Researcher: The target is a putative bacterial toxin-antitoxin system toxin component of the PIN family.

Target sequence: MRVLLDSNVFVSAVLLGRNCEEILSLARAGVLQLLSSEGILSEVERVMRRKFRWSQAEAGQLVEELRSLCTLVECDPCGVEFLPDPDDAKVLACAVAGKVDVIVTGDRKHLLPLGRFRGVPIISPAEFLDRLG

Starting nanobody, numbered sequentially along the chain: EVQLVESGGGLVQPGGSLRLSCAASGFTFSAYNMAWYRQAPGKGRELVAGILRQGATVYADSVKGRFTISRDNAKNTLYLQMNSLRPEDTAVYYCAATSSYLLMLSSWDHWGQGTLVTVSS

Predicted starting complex, target first:
């Protein structure tokens, strides 16, 4: 199963654990394949530095470890330039380029209300784990 | 060889306080990220609090505002100050160390043997 996580899911896995940590554990065990991009991982780095005040070295090392869990996809933004929110565009562009089966996000304002994008379901971490088990 | 030895556990009334200590040896303490985990009977280990080697902290939501993690690199010691203790805080508390910044349960290289905290009337 090819799964795309938005940056907030990675951040939640590190800070809160719970459902988001379990998703990363399944990826480490080879149960699912995480697809991501440098754009998404760069957003994780920025959130840890600016919102949670991690040093550049700490945030950089976290991103290197996250990169090792992921299959990186080069995302062409040309296919999603009609979207007004650039953070949403990064996630959706990666999902299309990576031909993912599901998008997992905690974004209740923009991504979750879409429900689906080009046939790909957009669901919460809790709903994703419920569907697996 | 690497050792992490917890102390300070015990029986305490609800609303009380305890301070846990974890004495570390056999590695360069200041180069490691440290954490406290706990395991209640019949449950898995869960993160309580973590402290990075440069001082950034993380806390589980269930303990924010009540527990404080700290470290003393000169004494190679990790601390957990636990205030306003509740019966649901009853668990074995484990010290853990890793050089990883991905703070998942599987990332911890070294574990202590644990110290029991019981919160009961």
């Amino acid at each position: 199963m090819r799964v795309l996580l938005d940056s907030n899911v990675f951040v939640s896995a590190v800070l809160l654990g719970r459902n988001c940590e379990e998703i990363l554990s399944l990826a480490r065990a080879g149960v699912l394949q995480l697809l991501s991009s440098e754009g998404i991982l760069s957003e994780v780095e920025r959130v840890m530095r600016r919102k949670f005040r991690w040093s550049q070295a700490e945030a950089g090392q976290l991103v290197e470890e996250l990169r090792s869990l992921c299959t990186l996809v080069e995302c062409d933004p040309c296919g999603v330039e009609f979207l007004p929110d650039p953070d949403d565009a990064k996630v959706l562009a990666c999902a299309v380029a990576g031909k993912v089966d599901v998008i997992v996000t905690g974004d209740r304002k923009h991504l979750l209300p879409l429900g689906r994008f080009r046939g790909v379901p957009i669901i919460s971490p809790a709903e994703f784990l419920d569907r697996l088990g | 060889e690497v050792q992490l030895v917890e102390s300070g556990g015990g029986l305490v009334q609800p609303g009380g306080s305890l301070r846990l200590s974890c004495a570390a040896s056999g590695f360069t303490f200041s180069a490691y990220n440290m954490a406290w985990y706990r395991q209640a009977p019949g449950k898995g280990r869960e993160l309580v609090a973590g402290i990075l080697r440069q001082g950034a902290t993380v806390y589980a939501d269930s303990v924010k505002g009540r527990f404080t993690i700290s470290r003393d690199n000169a004494k190679n010691t990790l601390y957990l100050q636990m205030n306003s203790l509740r019966p649901e805080d009853t668990a074995v508390y484990y010290c853990a160390a890793t050089s990883s910044y991905l703070l998942m349960l599987s990332s911890w290289d070294h574990w202590g043997q644990g110290t029991l905290v019981t919160v009961s009337s």

Modeller: All structures and binding changes here are computed predictions, and none is confirmed by measurement.

Researcher: Ser107, in the binder's CDR3 loop, hydrogen-bonds to target Arg28. What does Ser107Gln do?

Modeller: It is predicted to diminish binding sharply. No reliable bound arrangement emerges, so the cause is uncertain, but the longer glutamine may be unable to meet Arg28 as serine does.

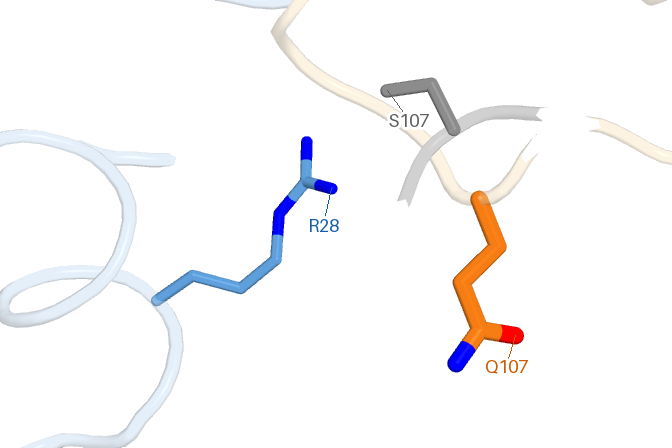
Ser107Gln laid onto the earlier pose beside target Arg28, with the old side chain gray, the new one orange and target residues blue. These views use one predicted model apiece and draw its polar contacts as dashes; the text counts only contacts that most of the models share.

Researcher: Binder Leu105, also in CDR3, makes a backbone hydrogen bond to target Glu21. What about Leu105Arg?

Modeller: Predicted affinity is about the same, so leucine stays. The backbone bond persists, but arginine forms no salt bridge with Glu21 here, which may be why its charge adds nothing.

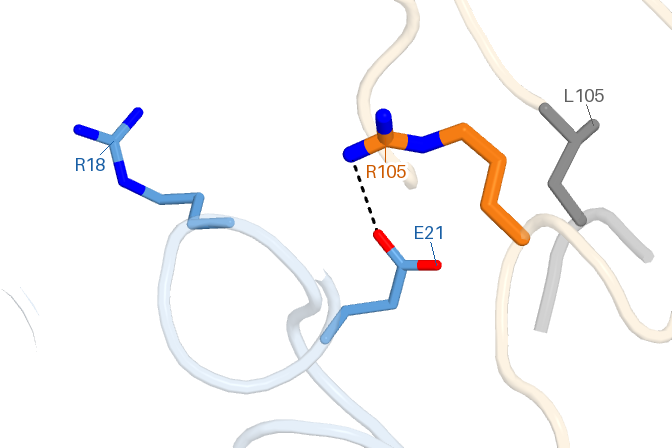
Leu105Arg with target Arg18 and Glu21.

Researcher: Tyr101 in CDR3 rests against target Trp54, Glu58, Gln61 and Leu62, with a backbone hydrogen bond to Glu65. How does Tyr101His fare?

Modeller: It ranks far lower, and the binder cannot be placed with confidence. Histidine's smaller, more polar ring probably cannot cover the surface that tyrosine spans.

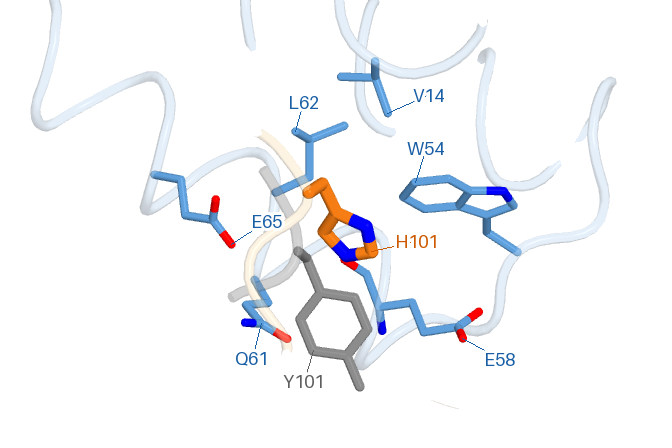
Tyr101His with target Trp54, Glu58, Gln61, Leu62 and Glu65.

Researcher: Its neighbour Leu102 touches Leu62, Glu65 and Leu66 on a target helix and also makes a backbone hydrogen bond to Glu65. And Leu102Met?

Modeller: That is expected to hurt badly, and it gives no dependable complex. Methionine is also hydrophobic, so leucine's compact, branched shape may be what this patch needs.

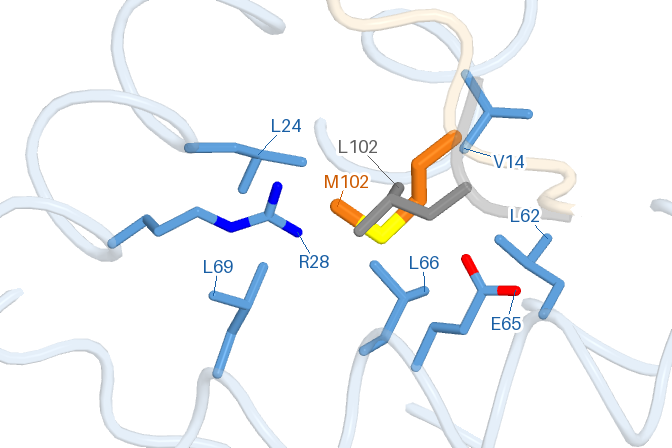
Leu102Met with target residues including Leu62, Glu65 and Leu66.

Researcher: What if Leu102Tyr puts a ring against those same helix residues?

Modeller: Predicted affinity is much lower, with the binding geometry unresolved. Tyrosine may be too bulky for the space leucine fills.

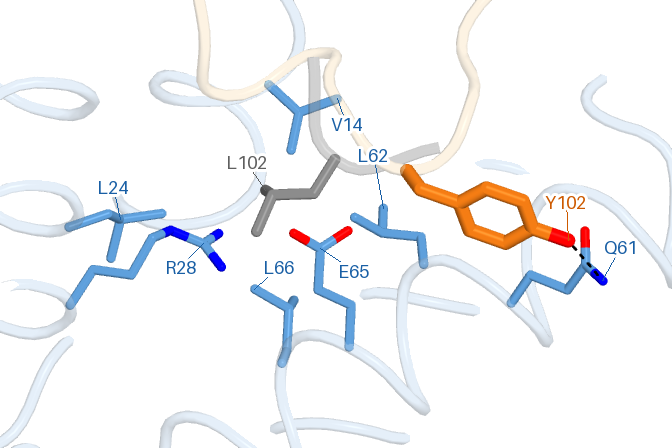
Leu102Tyr with target residues including Gln61, Leu62, Glu65 and Leu66.

Researcher: Back at binder Leu105, with its backbone bond to target Glu21, what does Leu105Asn do?

Modeller: It is expected to reduce affinity greatly, and no trustworthy pose results. The contacts do not explain this, since asparagine could offer the same backbone bond. Perhaps the loop depends on the greater hydrocarbon content that leucine and arginine share.

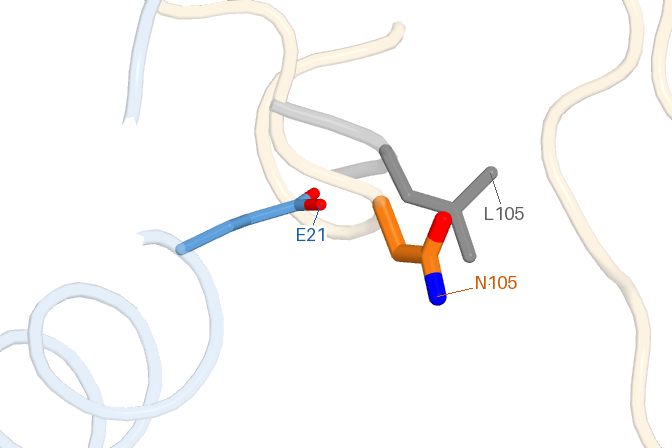
Leu105Asn with target Glu21.

Researcher: In the binder's CDR2, Val58 sits against target Leu15. How does Val58Met compare?

Modeller: It ranks higher and becomes the working design. Methionine keeps the Leu15 contact and also reaches target Trp54, although binder Gln54 loses its hydrogen bond to target Ser55. The longer side chain likely buries more of this hydrophobic patch.

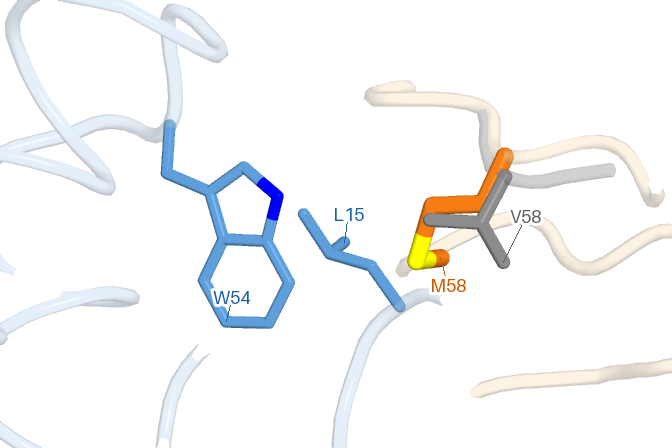
Val58Met with target Leu15 and Trp54.

Researcher: With Met58 in place, what does Leu102Tyr do to the binder leucine that lies against target Leu62, Glu65 and Leu66?

Modeller: It is again predicted to diminish binding severely, leaving no credible placement. The change in CDR2 apparently does nothing to accommodate a ring here.

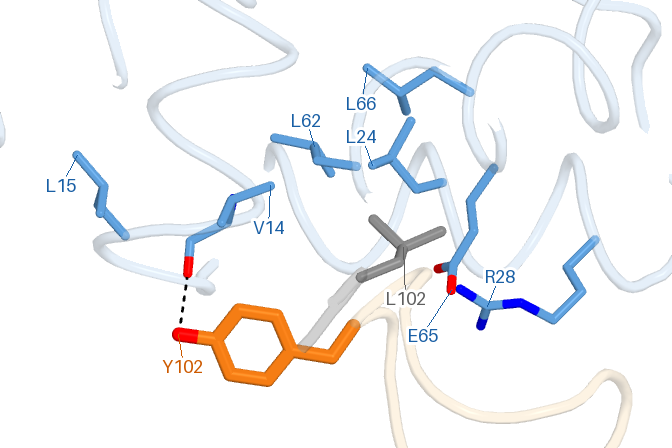
Leu102Tyr in the Met58 binder, with target residues including Leu62, Glu65 and Leu66.

Researcher: Leu103 in CDR3 only grazes target Val14. What about Leu103Val?

Modeller: The variant ranks far lower, and its position on the target is uncertain. So slight a contact hardly accounts for that. Valine is shorter and branches next to the backbone, so it might distort the loop.

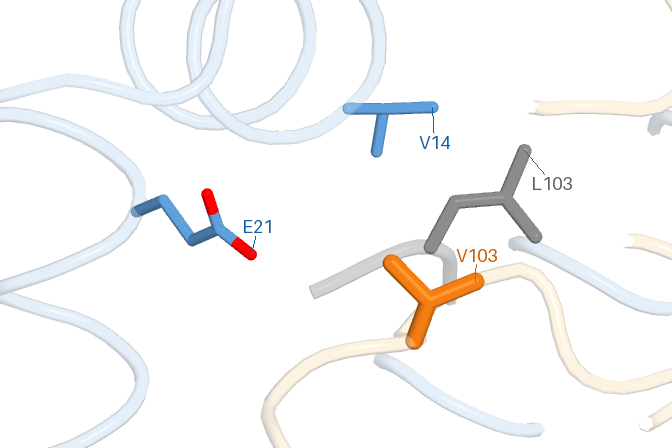
Leu103Val with target Val14 and Glu21.

Researcher: Ser106 in CDR3 hydrogen-bonds to target Arg28. What happens with Ser106Trp?

Modeller: Predicted affinity is essentially unchanged, and the substitution is not kept. Tryptophan gives up the hydrogen bond and lies against target Ser25 and Arg28. Binder Met104 trades those two residues for target Ala13 and Val14, while binder Leu102 loses target Leu62. The gains and losses may cancel.

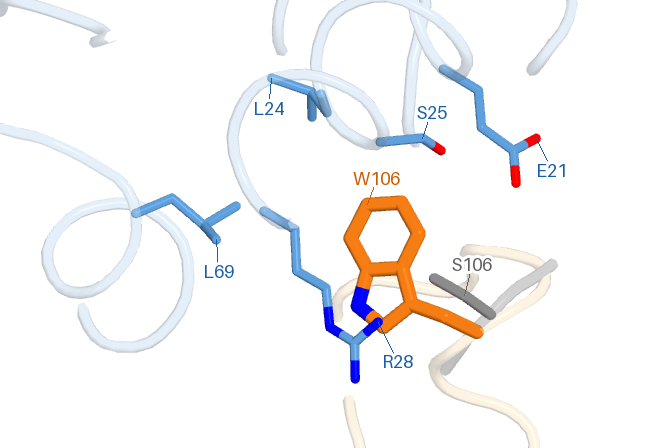
Ser106Trp with target residues including Ser25 and Arg28.

Researcher: Consider Leu105Arg, Ser106Asp and Ser107Thr together. Beforehand, the leucine has its backbone bond to target Glu21, and both serines hydrogen-bond to target Arg28.

Modeller: The combination is predicted to boost binding, and all three enter the working design. Arg105 keeps the backbone bond and now lies along Glu21, forming a salt bridge. Asp106 makes a salt bridge with Arg28 and a hydrogen bond to target Ser25, while Thr107 only brushes Arg28. Binder Leu102 loses target Leu66, and binder Met104 loses Arg28. Pairing opposite charges along this target helix plausibly drives the gain, though this variant cannot assign credit to any one substitution.

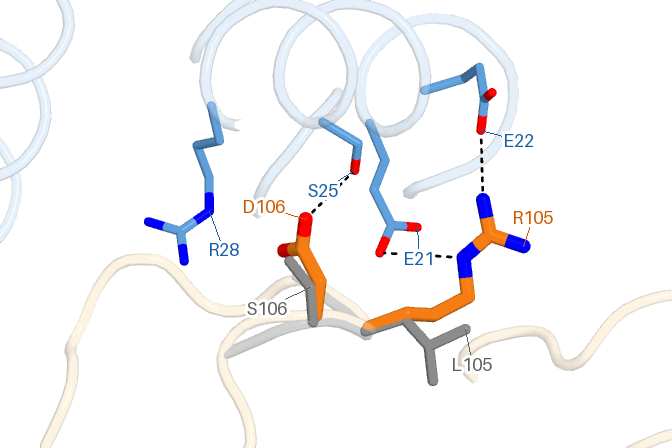
Ser106Asp and Leu105Arg with target Glu21, Glu22, Ser25 and Arg28.

Researcher: Binder Asp106 now engages target Ser25 and Arg28. What does Asp106Ser alone do?

Modeller: It is expected to reduce affinity steeply, and no convincing complex forms in the prediction. Aspartate therefore appears important in this background, and it stays. Serine served earlier alongside Ser107, so Arg28 may need a firm partner that Ser106 and Thr107 together fail to supply.

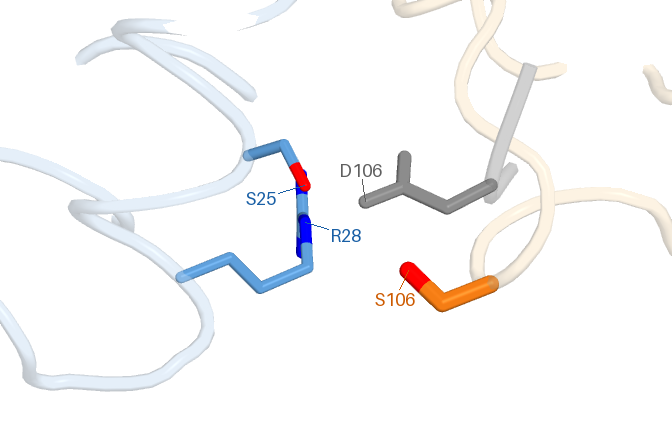
Asp106Ser with target Ser25 and Arg28.

Researcher: Binder Met58 contacts target Leu15 and Trp54. How does Met58Trp fare?

Modeller: Predicted affinity is higher, so tryptophan joins the working design. It contacts Leu15 but no longer Trp54, so the contacts alone do not explain the gain. A broad, rigid ring may cover Leu15 better than a flexible chain does.

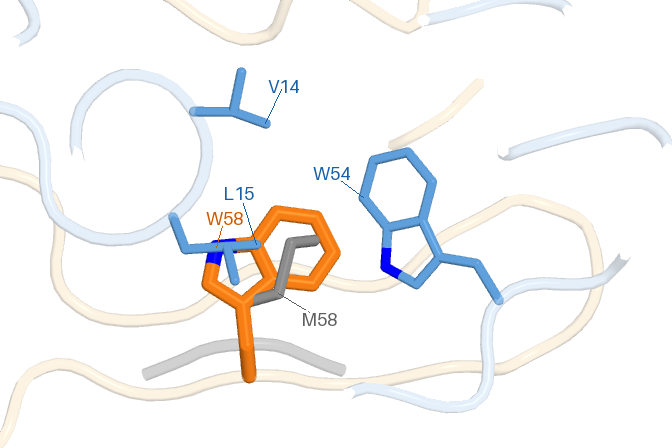
Met58Trp with target Val14, Leu15 and Trp54.

Researcher: Leu52 in CDR2 nestles against target Trp54 and Glu58. What about Leu52Tyr?

Modeller: It is expected to hurt considerably, and the binder finds no well-defined position. The larger ring probably crowds a spot where leucine fits.

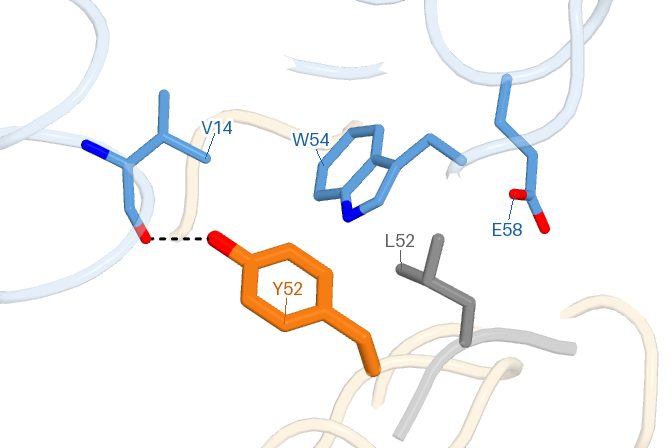
Leu52Tyr with target Val14, Trp54 and Glu58.

Researcher: What about Trp58Arg, Ser100Gln and Leu103Phe together? In the working design, Trp58 touches target Leu15, Ser100 in CDR3 hydrogen-bonds to target Glu65, and Leu103 now rests on target Val14 and Trp54.

Modeller: The variant ranks about level and is not carried forward. The binder shifts on the target. Arg58 hydrogen-bonds to the backbone of target Val14, contacts Leu16 and Gly17, and forms a salt bridge with Glu21. Gln100 touches Glu65 without the hydrogen bond, and Phe103 just skims Glu21.

Elsewhere, binder Arg53 gains a salt bridge to target Glu58. Binder Gln54 gains contact with target Trp54 and a hydrogen bond to Glu58, but loses the bond to target Ser55 that it has regained in the working design. Binder Leu52 and Leu102 lose target Glu58 and Leu62, respectively. New polar contacts seem to offset lost packing, and the three substitutions cannot be judged separately.

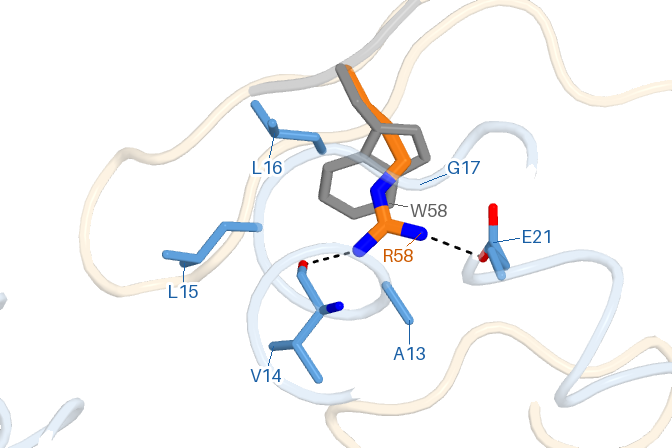
Trp58Arg, with the old binder laid onto the new pose, beside target Ala13, Val14, Leu15, Leu16, Gly17 and Glu21.

Researcher: Which design ranks highest overall?

Modeller: The one carrying Val58Trp, Leu105Arg, Ser106Asp and Ser107Thr. It ranks far higher than the start, and its interface is predicted with confidence.

Its sequence: EVQLVESGGGLVQPGGSLRLSCAASGFTFSAYNMAWYRQAPGKGRELVAGILRQGATWYADSVKGRFTISRDNAKNTLYLQMNSLRPEDTAVYYCAATSSYLLMRDTWDHWGQGTLVTVSS

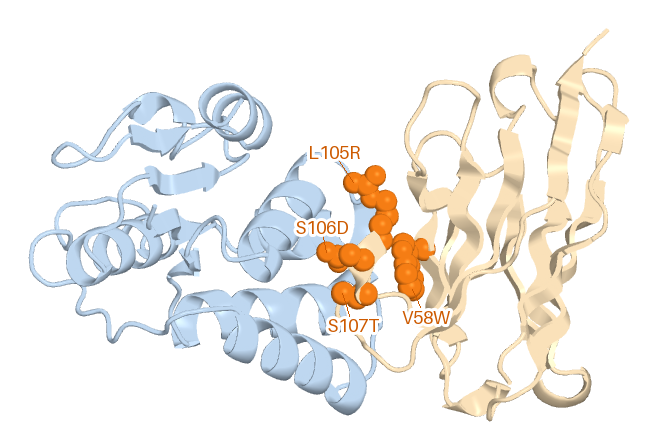
The whole final complex, with the target pale blue, the binder pale orange and the side chains that differ from the start as orange spheres.

Researcher: What does this target want from a binder?

Modeller: The predictions favor a closely fitted CDR3 core. Binder Tyr101 supplies a large ring across target Trp54, Glu58, Gln61 and Leu62, and Leu102 a branched hydrophobic side chain against Leu62 and Glu65. Both make backbone hydrogen bonds to Glu65, which binder Ser100 also bonds. Binder Leu103 covers target Val14 and Trp54, while Met104 lies along target Glu21, Leu24 and Ser25.

Beside that core, they favor complementary charges: binder Arg105 facing target Glu21 and, at least with Thr107 present, Asp106 facing target Arg28. In CDR2, they favor leucine at position 52 and a large hydrophobic residue at 58, over target Leu15.

They disfavor tyrosine at binder positions 52 or 102, asparagine at 105, glutamine at 107, and returning Asp106 alone to serine. Even mild-looking substitutions in the core, such as Tyr101His, Leu102Met and Leu103Val, are expected to reduce affinity sharply.